Biochemist: What surface does the nanobody cover on this putative TetR family transcriptional regulator from Gordoniaceae?

The target sequence is: MVAQAQTRRRIKEIGRQMLLDEGYTAASIASIAEEAGFTTGAFYSNFTSKAQLTLEVLADLQQECQDELADILAAPADADVIDRLHTWCNRLLDSGWPRLELEFALSIRGDDELVATEGDRNREAVNGLAPLIAERLPVPSTGPFAAENVAEMILNMAFGIAVRNVIDPRVTADGIFESIRTVMSAQVADG

The starting nanobody is: QVQLVESGGGLVQAGGSLRLSCAASRRTGNIKATAWFRQAPGKEREFVAKIRWGSDYTTYGDSVKGRFTISRDKGKNTVYLQMDSLKPEDTAVYYCAATDTYVLLRLDHEVDYWGQGTQVTVSS

Co-folded model of the target and the binder:
């Protein structure tokens, strides 16, 4: 029981690294198992498929992202927080996570159960971001620019930047954060 | 933390119906899916049905498809298994199971929370 749980954790750790480094298509079950020090039989004892492993990896990354964002936003809103967010966003772009999200989404299109599962995770990302928007950013509490809608826009924009960054590394979060800083400067001048 | 409590089991004639309930003893926002598993005497535990809490997407084991329906009451944090056209082969202890992760919830080791089980007996 303890040995199986340790085996599962080790396979997931190695799989996560290989999925982020090589991408979904290139990372094979055989290579993940071998790198973790186990057989493919041991892999299948713990995960029914590469897709199930990837579901769990992406869910872990999303939770870690939400936890990190909440921690950054726990500090008072000022230039230091904006700088931390800016650095953090560019680190996420370099991590391999956005490519993995895209590759996996396209790879599962024919499997209704996997699509439904990923759709739930996508909705939870919006639901996790919206309260952070509502509590910490100057957005309306209702209407078309309410926090849930702003969260949708932020996630769509982040995904767009991430996709473009794959083919053009000059596309980063810098432009968005320059705009944010400009807005914050205008608000301070008015106050 | 999460405790799952099954109810609704009992004895029923072949061809009859039963409705099982699974109530969480505490509201949690982390549950992603709830499933029913069953274990007949001398057999391995098998997957019966699953419902995802976000999308309400449902999945059924082949042996129960078309006869069993899983559903959820969001207001009560309760999941139901409506079992129609029952057969003696459906006789088993039925377990409610849940996960707070994004596993498919088809295998025992994917389950984070188990109920204690409720007996269903279908007489011929």

Structural biologist: A mostly helical, acidic one. Binder CDR2 lies against the target helix bearing E113, T117 and D120, while CDR3 reaches across to Q52, L55 and A59. Numbering is sequential along each chain, without an antibody scheme. All structures and outcomes here are computed predictions, with no binding measured.

Biochemist: Take the binder substitutions K32→L, R52→L and R106→M. What happens?

Structural biologist: Together they are predicted to impair binding severely. These residues, one from each CDR, form salt bridges with target E124, D120 and E113, respectively. The candidate has no reliable placement, plausibly because three charge pairs vanish at once.

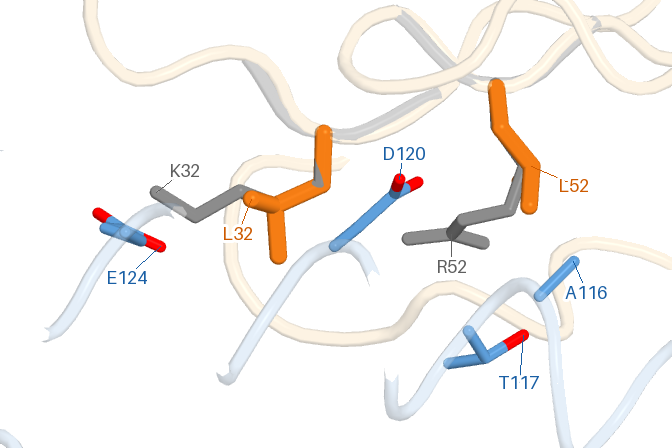
Binder R52→L and K32→L are overlaid on the earlier pose near target A116, T117, D120 and E124, with old side chains gray, new ones orange and target residues blue. Here and below, any dashes link polar atoms that lie close in one sampled model; the discussion ignores those that don't recur across predictions.

Biochemist: What about R52→Y, Y57→D and L107→V?

Structural biologist: That candidate is far inferior by the score. In the baseline, our best design so far, Y57 rests against target D112, E113 and A116, and L107 against T48. No dependable pose emerges, but aspartate could repel those acids, while tyrosine forfeits R52's salt bridge.

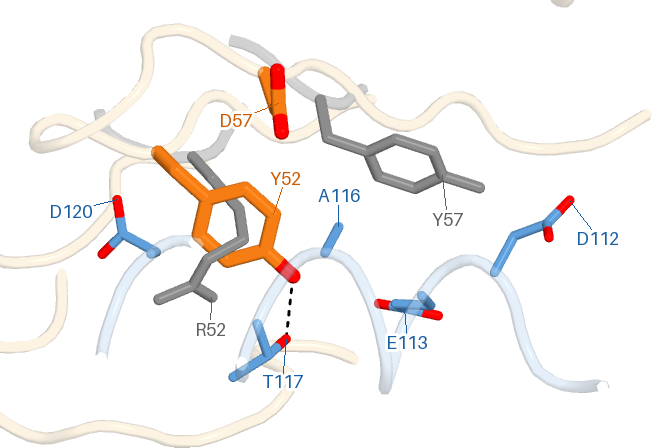
Binder R52→Y and Y57→D appear with target D112, E113, A116, T117 and D120.

Biochemist: And S55→Y, T59→R and Y102→W?

Structural biologist: They give a poorer predicted binder. Originally, S55 hydrogen-bonds to target D120, T59 touches E113, and Y102 lies against A59, T117, D120 and R121. All three side chains grow, so crowding is possible, but the pose is too uncertain to single one out.

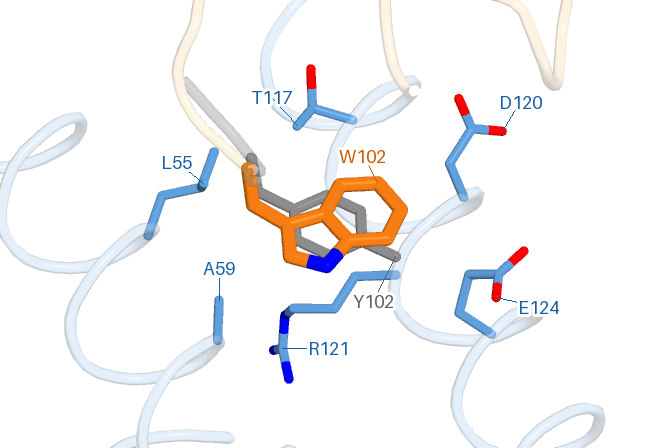
Binder Y102→W is shown with target L55, A59, T117, D120, R121 and E124.

Biochemist: How do R52→K, Y102→P and R106→G fare?

Structural biologist: They are predicted to be very harmful. Proline removes a broad aromatic contact and constrains CDR3, while glycine gives up the salt bridge to target E113. Either could matter, as could the lysine; there is no trustworthy pose to inspect.

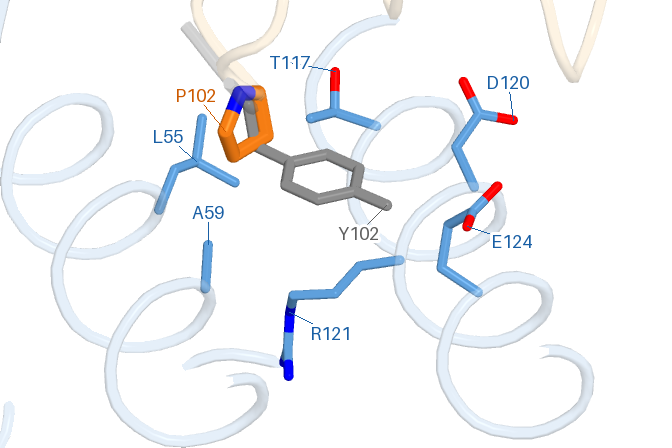
Binder Y102→P sits among target L55, A59, T117, D120, R121 and E124.

Biochemist: Suppose R52→K comes with Y57→F and Y102→R.

Structural biologist: The result is a much poorer predicted binder. Arginine at 102 would replace a ring with a positive charge near target R121, which might be unfavorable. With three substitutions and no settled pose, that remains a guess.

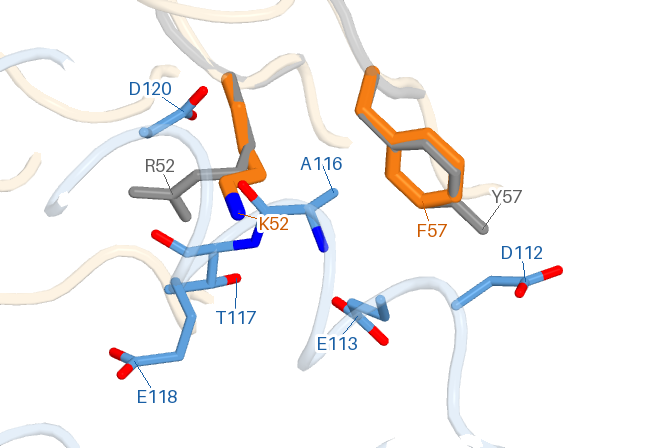
Binder Y57→F and R52→K are overlaid on the earlier pose beside target D112, E113, A116, T117, E118 and D120.

Biochemist: What does R106→K do alone?

Structural biologist: It is predicted to be harmless, with no real gain. Lysine preserves arginine's salt bridge to target E113, suggesting that either positive side chain serves here. The starting design stays the baseline.

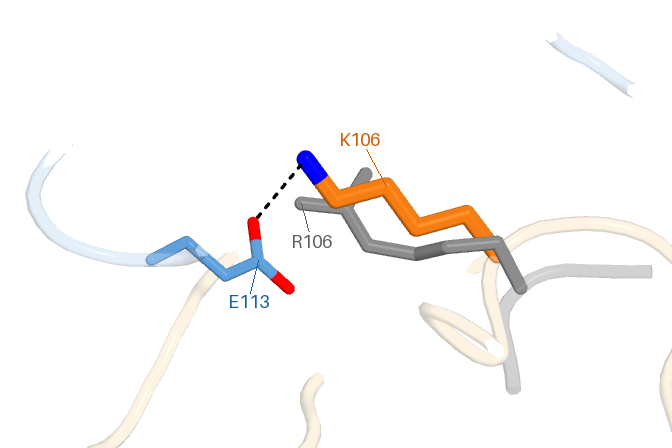
Binder R106→K is drawn with target E113.

Biochemist: And G54→R, in CDR2?

Structural biologist: It is predicted to impair binding greatly. Glycine only grazes target D120, and the arginine candidate cannot be placed with confidence. Despite the nearby acids, the loop may lack room, or may need a backbone shape that glycine adopts easily.

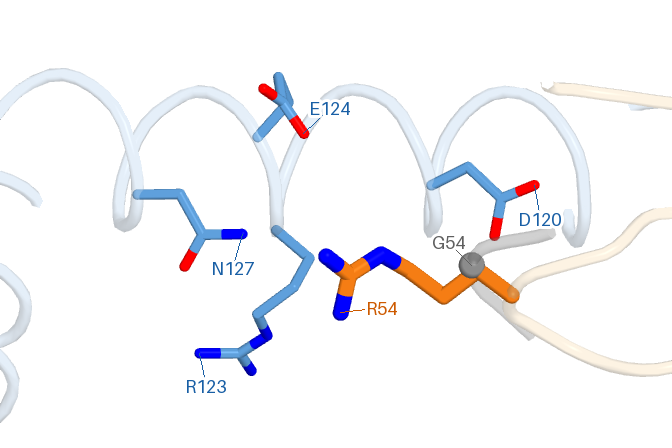
Binder G54→R appears near target D120, R123, E124 and N127.

Biochemist: What about Y102→W by itself?

Structural biologist: This is predicted to improve binding, and it becomes the baseline. Tryptophan keeps tyrosine's contacts with target A59, D120 and R121, and trades T117 for L55 and E124. Binder L104 also gains contact with Q52. The larger ring probably bridges the two helices more fully, and the earlier setback involving it likely came from S55→Y, T59→R or the combination.

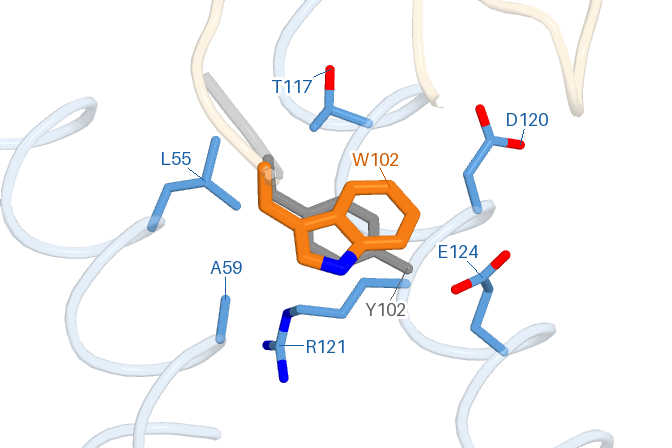
Binder Y102→W is shown amid target L55, A59, T117, D120, R121 and E124.

Biochemist: On that baseline, how do K50→R, Y57→F and H109→N do?

Structural biologist: The candidate is superior by the score, so all three carry forward. R50 retains the salt bridge to target E113, and F57 covers D112, E113 and A116 as tyrosine did, suggesting the hydroxyl is dispensable. N109 keeps histidine's hydrogen bond to the S45 backbone but loses R8 and N46. Elsewhere, binder L107 picks up T48, and R52 loses its D120 salt bridge. These contacts don't readily explain the gain.

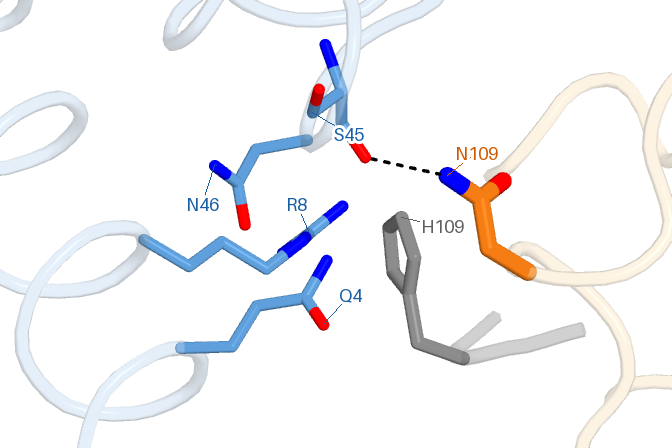
Binder H109→N is drawn with target Q4, R8, S45 and N46.

Biochemist: What comes of F57→W, V103→P and L104→N?

Structural biologist: A far poorer predicted binder. Baseline V103 touches target E56, while L104 nestles against Q52, L114 and T117 and makes a backbone hydrogen bond to Q52. No convincing pose results. Proline could distort the loop, asparagine weaken hydrophobic packing, or tryptophan crowd the site F57 occupies.

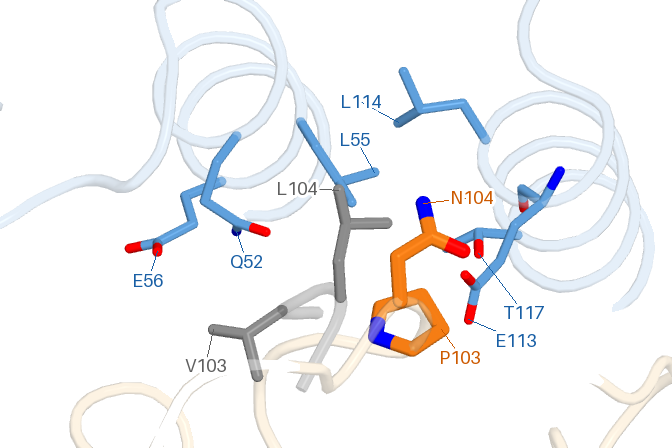
Binder L104→N and V103→P are overlaid on the earlier pose with target Q52, L55, E56, E113, L114 and T117.

Biochemist: And R52→K alone?

Structural biologist: It is predicted to be highly harmful. R52 now lies against target T117 and hydrogen-bonds to it, whereas lysine yields no reliable pose. Positive charge is evidently insufficient, so side-chain shape may matter. This substitution could also have contributed to both earlier losses that included it.

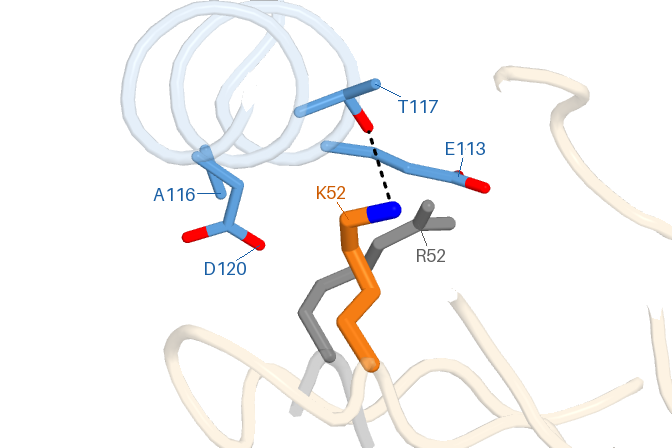
Binder R52→K appears beside target E113, A116, T117 and D120.

Biochemist: How about N30→S, R50→K and W102→Y?

Structural biologist: That combination is inferior by the score. Neither residue at 30 touches the target consistently, K50 still pairs with E113, and R52 regains its D120 salt bridge. Tyrosine, however, loses tryptophan's contacts with L55 and E124 and its backbone hydrogen bond to Q52. The smaller ring is the likeliest cause, given the earlier single substitution there.

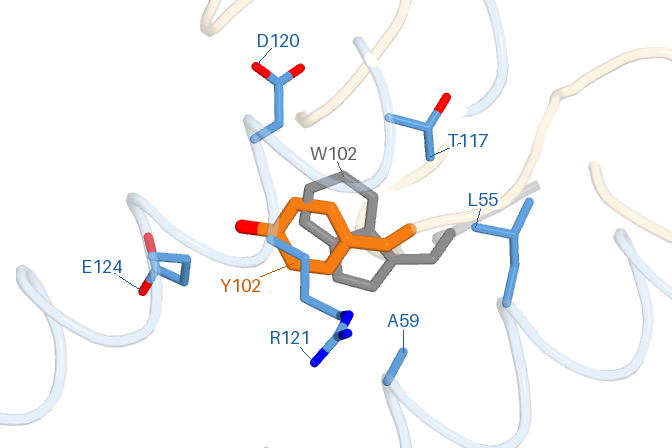
Binder W102→Y is shown with target L55, A59, T117, D120, R121 and E124.

Biochemist: What of R50→G, L104→I and R106→H?

Structural biologist: These are predicted to impair binding sharply. R50 and R106 both form salt bridges with target E113, and R106 also reaches D111. Glycine and a mostly neutral histidine would probably surrender those, while isoleucine branches differently from leucine. The pose is unresolved, so their separate effects are unknown.

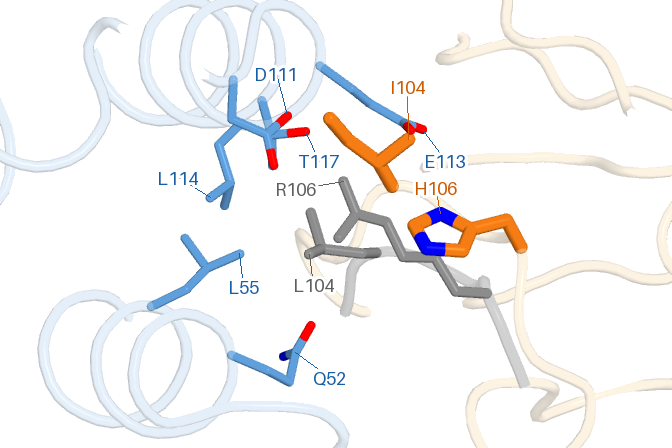
Binder L104→I and R106→H are overlaid on the earlier pose near target Q52, L55, D111, E113, L114 and T117.

Biochemist: And T101→S, in CDR3?

Structural biologist: It is predicted to be about neutral. Neither side chain makes lasting contact with the target, which may be why the methyl group matters little. Binder N109 loses its hydrogen bond to the target S45 backbone at no evident cost. The baseline keeps threonine.

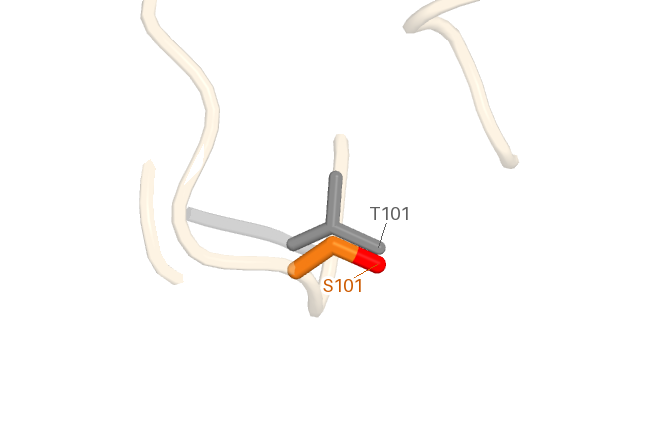
Binder T101→S is shown with no target residue close enough to draw.

Biochemist: How do R52→L, V103→T and D108→E turn out?

Structural biologist: They make a better predicted binder and enter the baseline. Leucine gives up arginine's hydrogen bond to target T117 but fits against A116, T117 and D120. Binder R50 now hydrogen-bonds to T117, and the G54 backbone to D120. T103 touches E56 as valine did, and position 108 still has no stable contact. W102 loses T117, while L107 shifts from T48 to N46. Closer CDR2 packing is a plausible explanation, though no substitution is isolated. Leucine's earlier poor showing came in another background, with two other salt bridges removed.

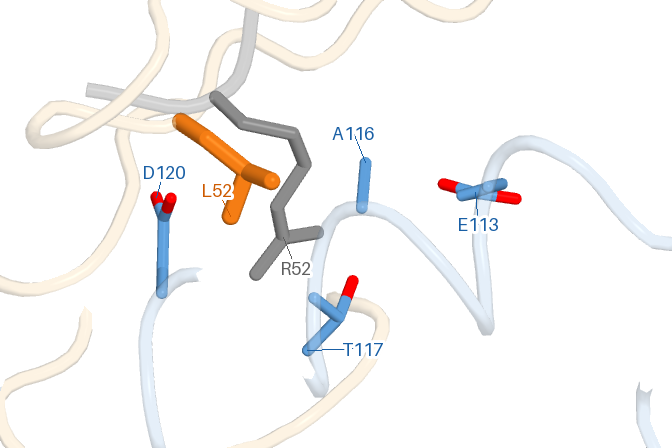
Binder R52→L is drawn against target E113, A116, T117 and D120.

Biochemist: Which design is best overall?

Structural biologist: That one, carrying K50→R, R52→L, Y57→F, Y102→W, V103→T, D108→E and H109→N. It is a far better predicted binder than the starting design, although confidence in its interface is only moderate.

Its sequence is: QVQLVESGGGLVQAGGSLRLSCAASRRTGNIKATAWFRQAPGKEREFVARILWGSDFTTYGDSVKGRFTISRDKGKNTVYLQMDSLKPEDTAVYYCAATDTWTLLRLENEVDYWGQGTQVTVSS

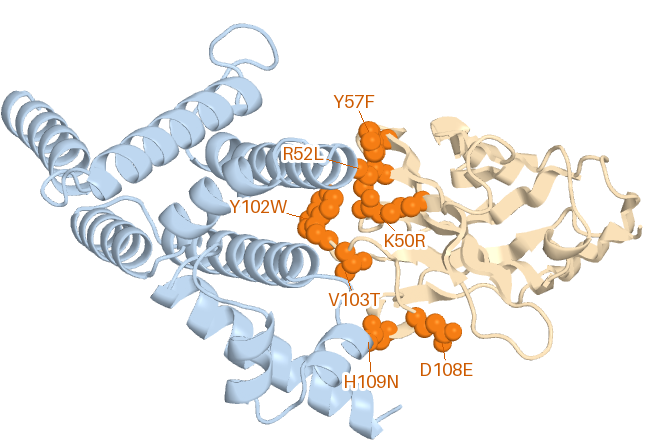
The whole final complex shows the target in pale blue and the binder in pale orange, with side chains that differ from the start as orange spheres.

Biochemist: So what does this target want from a binder?

Structural biologist: The predictions favor positive side chains facing its acids: binder R50 and R106 at target E113, with lysine serving equally at 106, and K32 at E124. They also favor close packing from W102 between target L55 and R121, L104 against L55 and L114, and F57 and L52 beside A116. Tryptophan at 102 is the only gain traced to a single substitution. Small G54 and S55 supply hydrogen bonds to target D120, and at the edge, binder N109 and E110 engage R8.

The clearest things to avoid are arginine at binder position 54 and lysine at 52, each predicted to be very harmful alone. On evidence from combinations only, the predictions also disfavor removing several salt bridges together, placing an acid at 57, and putting proline at 102 or 103.